The target is the core of a Like-Sm ribonucleoprotein from Thermoprotei, and the binder is a 124-residue nanobody, numbered sequentially rather than by an antibody scheme.

Target sequence: MSTNQQKPSITPMRILRGSMNKSILVKVKEGSEYIGRLVMTDATMNVVLEDATEFSDGGKDVVAKYGRILIRGSQILFICVDYTEAKLRQASGV

Starting nanobody: QVQLVESGGGMVQPGGSLRLSCAASGFESDYLLLSWVRRAPGKGPEWVSTILDFSDFTSYADSVKGRFTISRDNAKNTLYLQMNSLKPEDTALYYCTAHELGVVDVRRVNRKYWGQGTQVTVSS

The two are predicted to dock like this:
Amino acid sequence: MSTNQQKPSITPMRILRGSMNKSILVKVKEGSEYIGRLVMTDATMNVVLEDATEFSDGGKDVVAKYGRILIRGSQILFICVDYTEAKLRQASGV
Amino acid sequence: QVQLVESGGGMVQPGGSLRLSCAASGFESDYLLLSWVRRAPGKGPEWVSTILDFSDFTSYADSVKGRFTISRDNAKNTLYLQMNSLKPEDTALYYCTAHELGVVDVRRVNRKYWGQGTQVTVSS
Repeated sequence: MSTNQQKPSITPMRILRGSMNKSILVKVKEGSEYIGRLVMTDATMNVVLEDATEFSDGGKDVVAKYGRILIRGSQILFICVDYTEAKLRQASGV
Repeated sequence: QVQLVESGGGMVQPGGSLRLSCAASGFESDYLLLSWVRRAPGKGPEWVSTILDFSDFTSYADSVKGRFTISRDNAKNTLYLQMNSLKPEDTALYYCTAHELGVVDVRRVNRKYWGQGTQVTVSS
């Protein structure tokens, strides 16, 4: 019977805060993807990325690089916090 | 024209308190990252605390956690640093900094500004 054990909360914000100072991927509703180090976030899912690289929709082209960029929570389609997947995409030159 | 003007520095005994103010105006963007940075004699700059002006996010260096509090008023033209339980190692020139963030789909350019600093001296 496992219902008495307090398990970790699995909320989007708790997962995101656990990725502080790690690389994440952010897909925006316009279609671009951003990979960078998460340095700040808040309860409305605004994120600030350091050393961010912007990729085109669907893929493969680097569009721009930024020292630091804010992505407003209202523009985010999804966030991937799985560092292995983000690193594999970065390493393949996507 | 952006202006950052610090005030509230002075001499205080160990264990005392000071409140620093930074009058911050002239920004072209609402997406501001506001920070306190200090430079002790003979040392490089040390980040102290940050607040995002458009949210309630705050963060602190380990050396000041529990003693210092960053805040801003509702008009968002004044940044504060409340410093309690001051120690001699807190002696430094304290700078207010402001960063107009680049924002996806809004603006590409980041701009960073520094005030001229206010001196805090903690000694007997």

The site lies mainly on β-strands. Initially, the nanobody's CDR2 covers target Met40, Asp42 and Asn46, CDR3 runs alongside the target stretch from Arg68 to Arg72, and CDR1 touches both patches. All structures here are predicted, and every binding outcome is computed from them rather than measured.

## Round 1

The binder is modified through Asp105Met and Asn110Glu, and its predicted affinity falls sharply. In CDR3, Asn110 originally hydrogen-bonds to the backbone of target Arg68, while Asp105 only grazes target Glu30 and Gln75. The longer glutamate may be unable to keep that bond, but the variant has no reliable pose to confirm this.

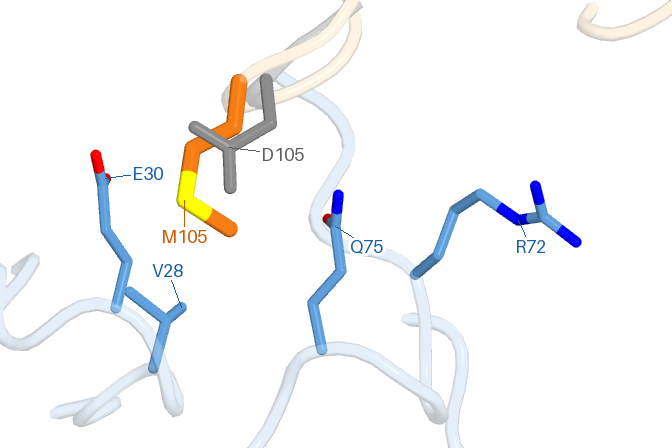
Asp105Met near target Glu30, Arg72 and Gln75, with the old side chain gray, the new one orange and target residues blue. The close-ups each come from a single predicted structure, whose polar contacts are dashed; the text goes by what most predictions agree on, which may be fewer bonds.

## Round 2

Leu33Lys with Arg108Val amounts to a large predicted setback. Leu33 of CDR1 rests against target Met40 and Arg68, and Arg108 of CDR3 brushes target Tyr66. The variant cannot be placed with confidence; a lysine plausibly suits neither the nonpolar methionine nor the positive arginine.

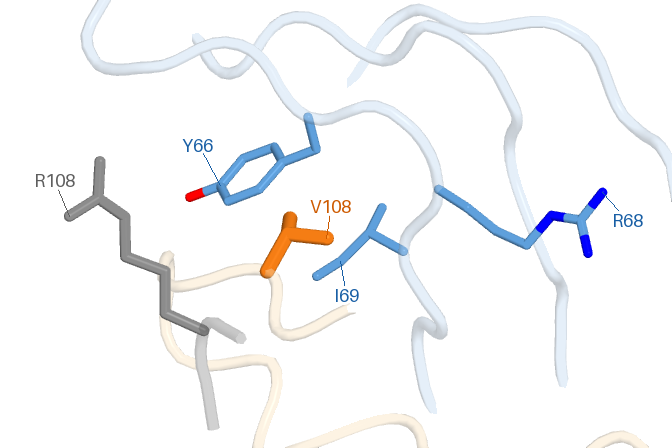
Arg108Val, laid onto the earlier pose, near target Tyr66, Arg68 and Ile69.

## Round 3

Introduced into the starting design, Thr50Ile and Arg108Phe produce a large loss in predicted binding. Thr50 of CDR2 and Arg108 only skim target Met40 and Tyr66, respectively. Such slight contacts do not explain why the variant lacks a dependable pose.

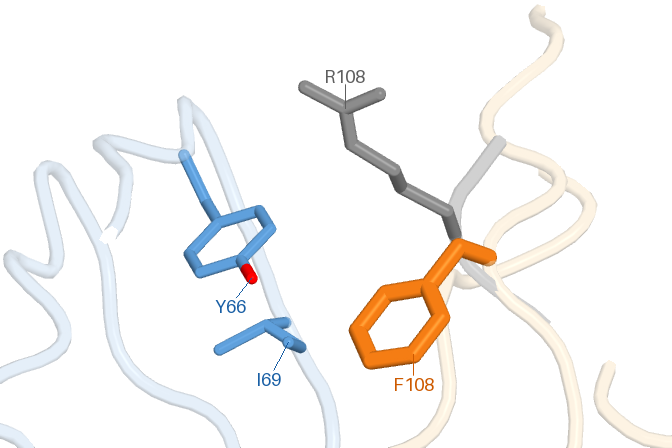
Arg108Phe beside target Tyr66 and Ile69.

## Round 4

With Phe57Ala and Asp105Gly, predicted affinity rises. In CDR2, Phe57 lies against target Met40, whereas the smaller Ala57 meets target Asp42. Gly105 makes no lasting contact, and binder Leu33 loses touch with target Met40. Less bulk in CDR2 or more backbone freedom in CDR3 may help the loops settle. Both replacements are carried forward.

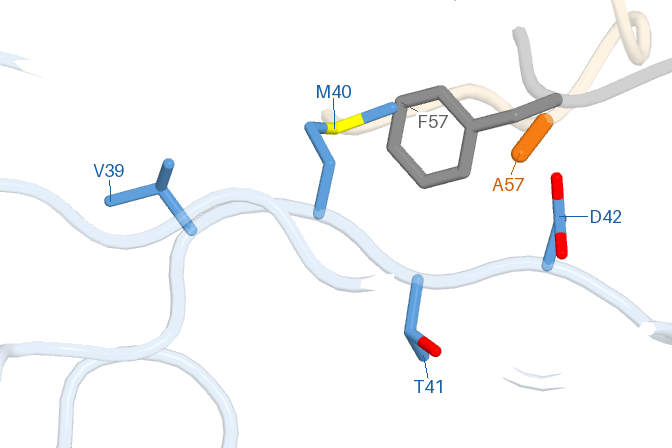
Phe57Ala beside target Val39, Met40, Thr41 and Asp42.

## Round 5

For Leu101His and Gly102Asn, the computed result is a major setback. In CDR3, Leu101 sits against target Arg68 and Leu70, and Gly102 forms a backbone hydrogen bond with target Leu70. No credible complex emerges for the variant, suggesting that polar side chains fit this close, largely nonpolar contact poorly.

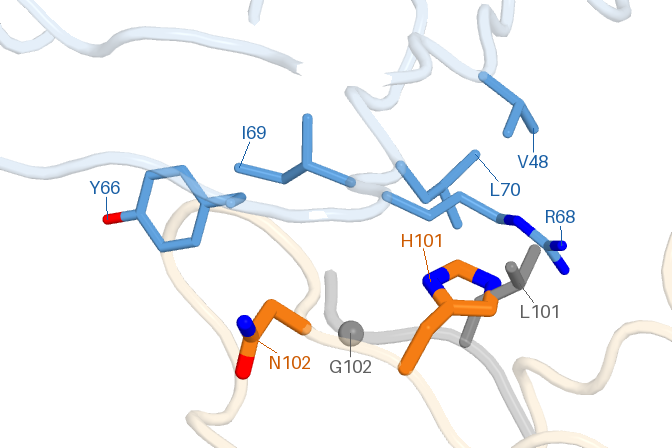
Leu101His and Gly102Asn near target Val48, Tyr66, Arg68 and Leu70.

## Round 6

Placed in the best design so far, Leu33Pro and Val104Pro cause a large loss in modelled binding. Leu33 touches target Arg68, while Val104 of CDR3 nestles among target Tyr34, Ile69 and Ile71 and pairs with the backbone of target Leu70. Proline restricts the backbone and lacks an amide hydrogen, but with no trustworthy pose, neither replacement can be singled out.

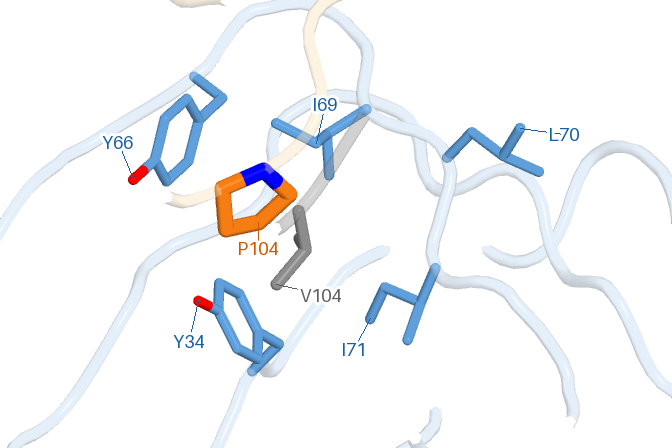
Val104Pro, laid onto the earlier pose, near target Tyr34, Ile69, Leu70 and Ile71.

## Round 7

CDR2 is modified through Thr50Phe and Thr58Trp, and expected affinity drops steeply. Phe50 contacts target Met40, as Thr50 by now does, and position 58 stays at the fringe of that residue. Binder Ala57 also gains contact with target Met40. The contacts do not account for the loss, although two bulky rings might strain the loop.

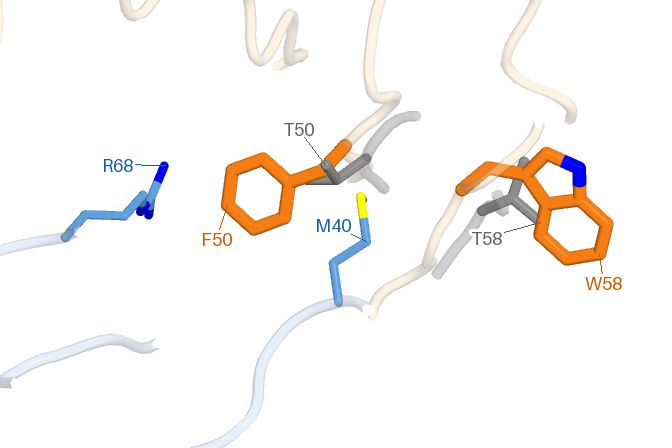
Thr50Phe and Thr58Trp near target Met40 and Arg68.

## Round 8

Leu33Trp with Phe54Leu is a predicted setback. Trp33 keeps the contact with target Arg68 and adds target Val39, Met40 and Val48, while binder Leu52 and Ala57 reach target Leu70 and Met40, respectively. In CDR2, however, Leu54 gives up the phenylalanine's hold on target Asn46 and Leu70. Losing that ring may outweigh the added packing, or the tryptophan may crowd the site.

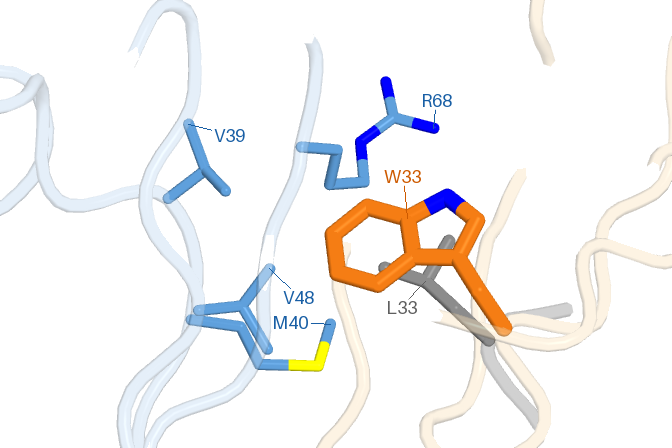
Leu33Trp among target Val39, Met40, Val48 and Arg68.

## Round 9

Introducing Leu101Trp and Asn110Ser produces a large loss in computed binding. The original residues work on the same strand, Leu101 against target Arg68 and Leu70, and Asn110 bonded to the backbone of target Arg68. Tryptophan may be too large and serine too short, though the variant's placement is too uncertain to tell.

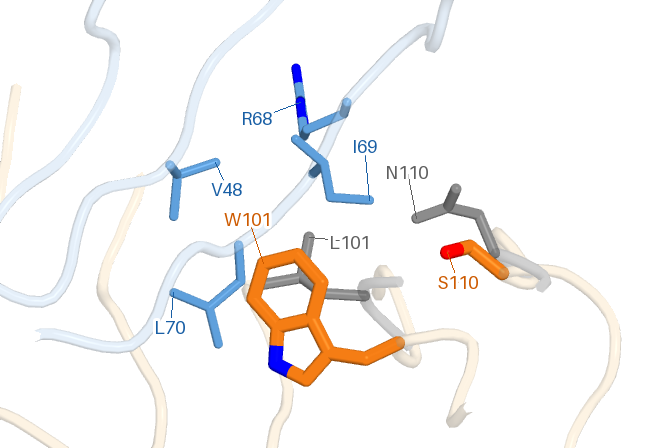
Leu101Trp and Asn110Ser, laid onto the earlier pose, near target Val48, Arg68 and Leu70.

## Round 10

The binder takes Gly102Ala and Asn110Asp, and its predicted affinity rises. Ala102 keeps the backbone bond to target Leu70, adds one to target Arg68, and packs against target Tyr66 and Ile69. Asp110 bonds to the backbone of target Gly67 as well as Arg68. Binder Val104 gains backbone hydrogen bonds to target Arg72 and Gln75, although binder Leu33 leaves target Arg68.

Together, an added methyl group and a carboxylate of the same reach as asparagine appear to seat CDR3 more closely along the target strand. Both replacements are kept.

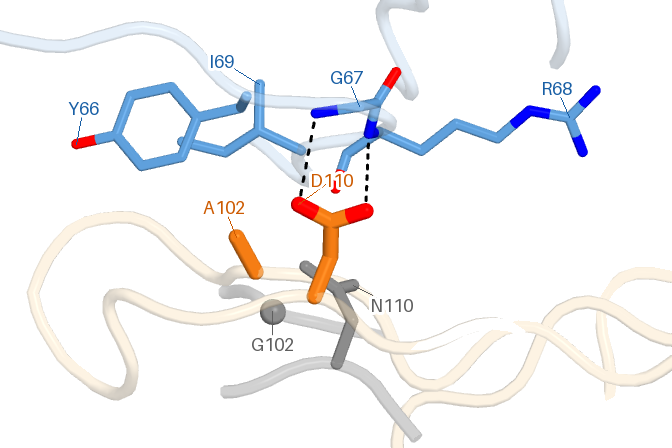
Gly102Ala and Asn110Asp along target Tyr66, Gly67, Arg68 and Ile69.

## Round 11

Ser55Thr with Gly105Asp is predicted to be a neutral change. In CDR2, Thr55 retains a hydroxyl and the hydrogen bond to target Asp42. Asp105 gains a hydrogen bond to target Gln75 as binder Val104 loses its own, which may be an even trade. Neither replacement is kept.

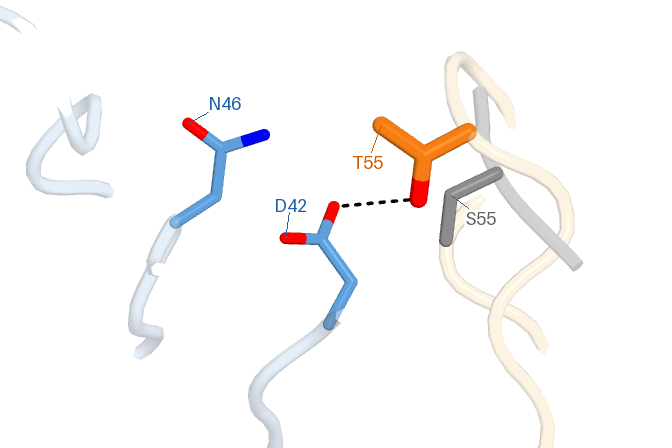
Ser55Thr beside target Asp42 and Asn46.

## Round 12

Added to the best design so far, Ser55Asn and Arg108Leu bring a large loss in expected binding. Ser55 bonds to target Asp42, and Arg108 by now forms a salt bridge with target Glu54 and a hydrogen bond to target Tyr66. A leucine side chain can make neither, and asparagine may not match serine's geometry. Either could explain the absence of a convincing pose.

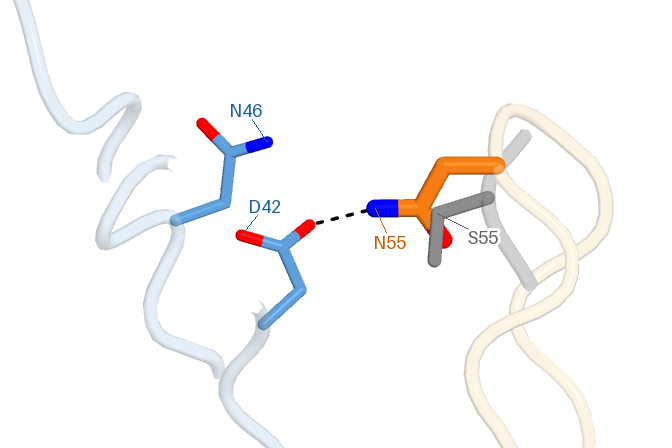
Ser55Asn beside target Asp42 and Asn46.

## Round 13

With Asp53Val and Val106Ser, modelled affinity falls. Position 53 in CDR2 has no stable target contact before or after, and position 106 in CDR3 loses only a glancing one with target Arg72. The effect seems indirect: binder Arg108 lets go of target Glu54 and Tyr66, and binder Val104 loses its bond to target Arg72. New contacts from binder Tyr31 and Leu33 apparently do not compensate.

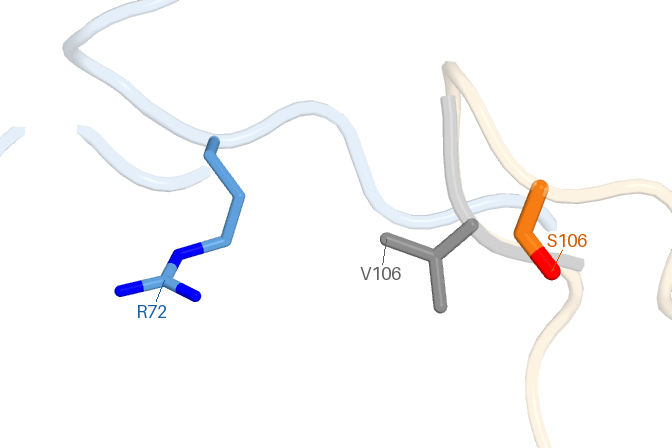
Val106Ser beside target Arg72.

## Round 14

For Val104Pro and Arg111Lys, the computed result is essentially neutral. Pro104 still fits against target Tyr34, Ile69 and Ile71, though it loses the backbone bonds to target Leu70 and Arg72. Position 111 in CDR3 stays clear of the target. Preserved nonpolar packing may suffice here, which casts suspicion on Leu33Pro in round 6, although the surrounding design has since changed. The pair is not retained.

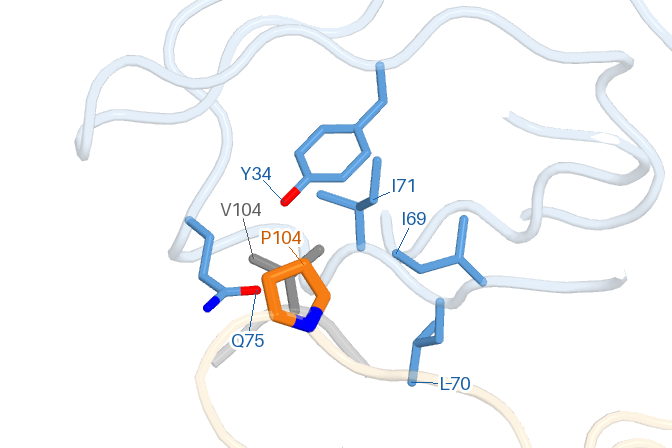
Val104Pro among target Tyr34, Ile69, Leu70, Ile71 and Gln75.

## Round 15

Introduced into the best design so far, Ser59Arg and Val106Gln produce a gain in predicted binding. Ser59 of CDR2 hardly reaches target Met40, whereas Arg59 lies against target Met20 and Met40 and hydrogen-bonds to the backbone of target Val39. Gln106 turns a marginal contact with target Arg72 into steady packing, and binder Leu33 regains target Met40 and Arg68.

Longer side chains seem to bridge gaps at both edges of the site, with arginine offering a nonpolar stem to the methionines and a polar tip to the backbone. Both replacements are carried forward.

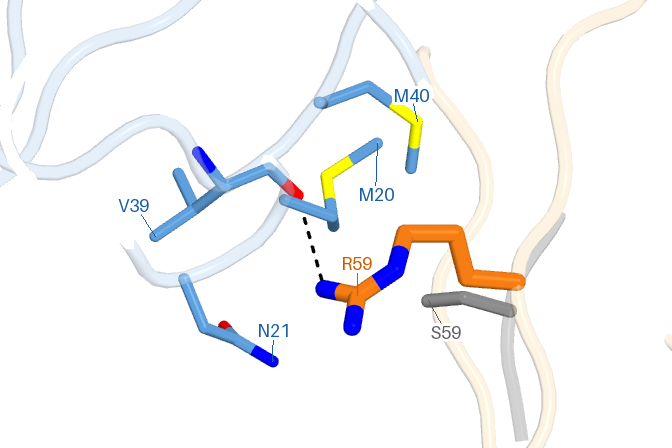
Ser59Arg near target Met20, Asn21, Val39 and Met40.

## Round 16

CDR3 is modified through His99Phe and Asp110Phe, and predicted affinity falls sharply. His99 leans on target Arg68, and Asp110 bonds to the backbone of target Gly67 and Arg68. The variant finds no reliable pose, plausibly because phenylalanine adds bulk and cannot form side-chain hydrogen bonds.

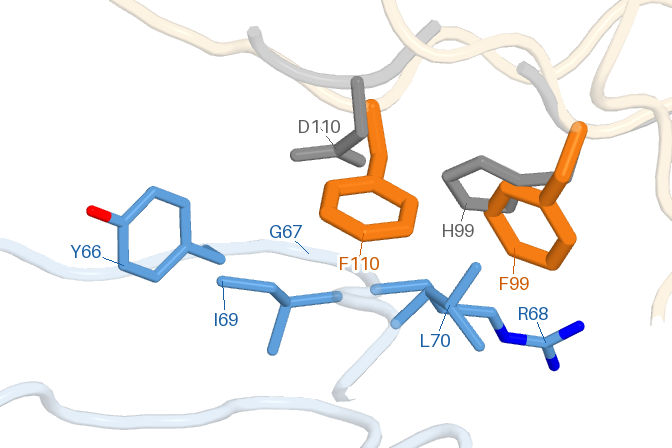
His99Phe and Asp110Phe, laid onto the earlier pose, near target Tyr66, Gly67 and Arg68.

## Round 17

Thr50Ile with Leu101Gly is a large predicted setback. Thr50 contacts target Met40, and Leu101 covers target Val48, Arg68 and Leu70. Glycine removes that nonpolar cover, and the variant cannot be positioned reliably. Thr50Ile also accompanies the loss in round 3, so either replacement may contribute.

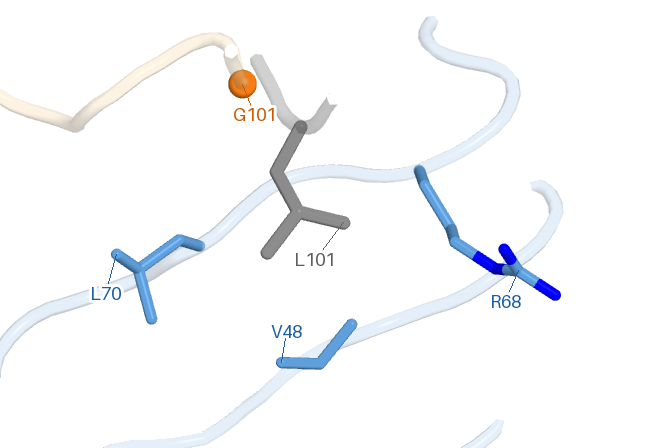
Leu101Gly near target Val48, Arg68 and Leu70.

## The final design and what the target favors

The best design overall comes from round 15 and carries Phe57Ala, Ser59Arg, Gly102Ala, Asp105Gly, Val106Gln and Asn110Asp. It is predicted to bind far better than the start, with a confidently modelled interface.

Final nanobody: QVQLVESGGGMVQPGGSLRLSCAASGFESDYLLLSWVRRAPGKGPEWVSTILDFSDATRYADSVKGRFTISRDNAKNTLYLQMNSLKPEDTALYYCTAHELAVVGQRRVDRKYWGQGTQVTVSS

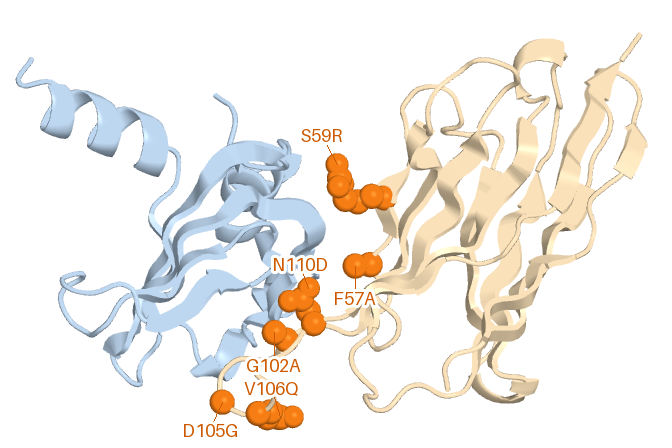
The final complex, with the target pale blue, the binder pale orange and side chains that differ from the start as orange spheres.

The predictions favor a CDR3 that pairs its backbone with the target strand around Arg68 and Leu70. On the binder, this means leucine at 101, a small alanine at 102, a compact nonpolar residue at 104 and aspartate at 110, with Arg108 reaching target Glu54 and Tyr66 and Gln106 reaching target Arg72. Around target Met40, they favor binder Leu33, Thr50 and a long Arg59. They also favor a small hydroxyl side chain at binder position 55 and alanine at 57 beside target Asp42, and binder Phe54 against target Leu70.

Designs fare worse in the predictions when they put lysine, proline or tryptophan at binder position 33, enlarge 50, replace Leu101, make 108 nonpolar, or change the reach of 110. Because the replacements all come in pairs, each of these preferences remains an inference.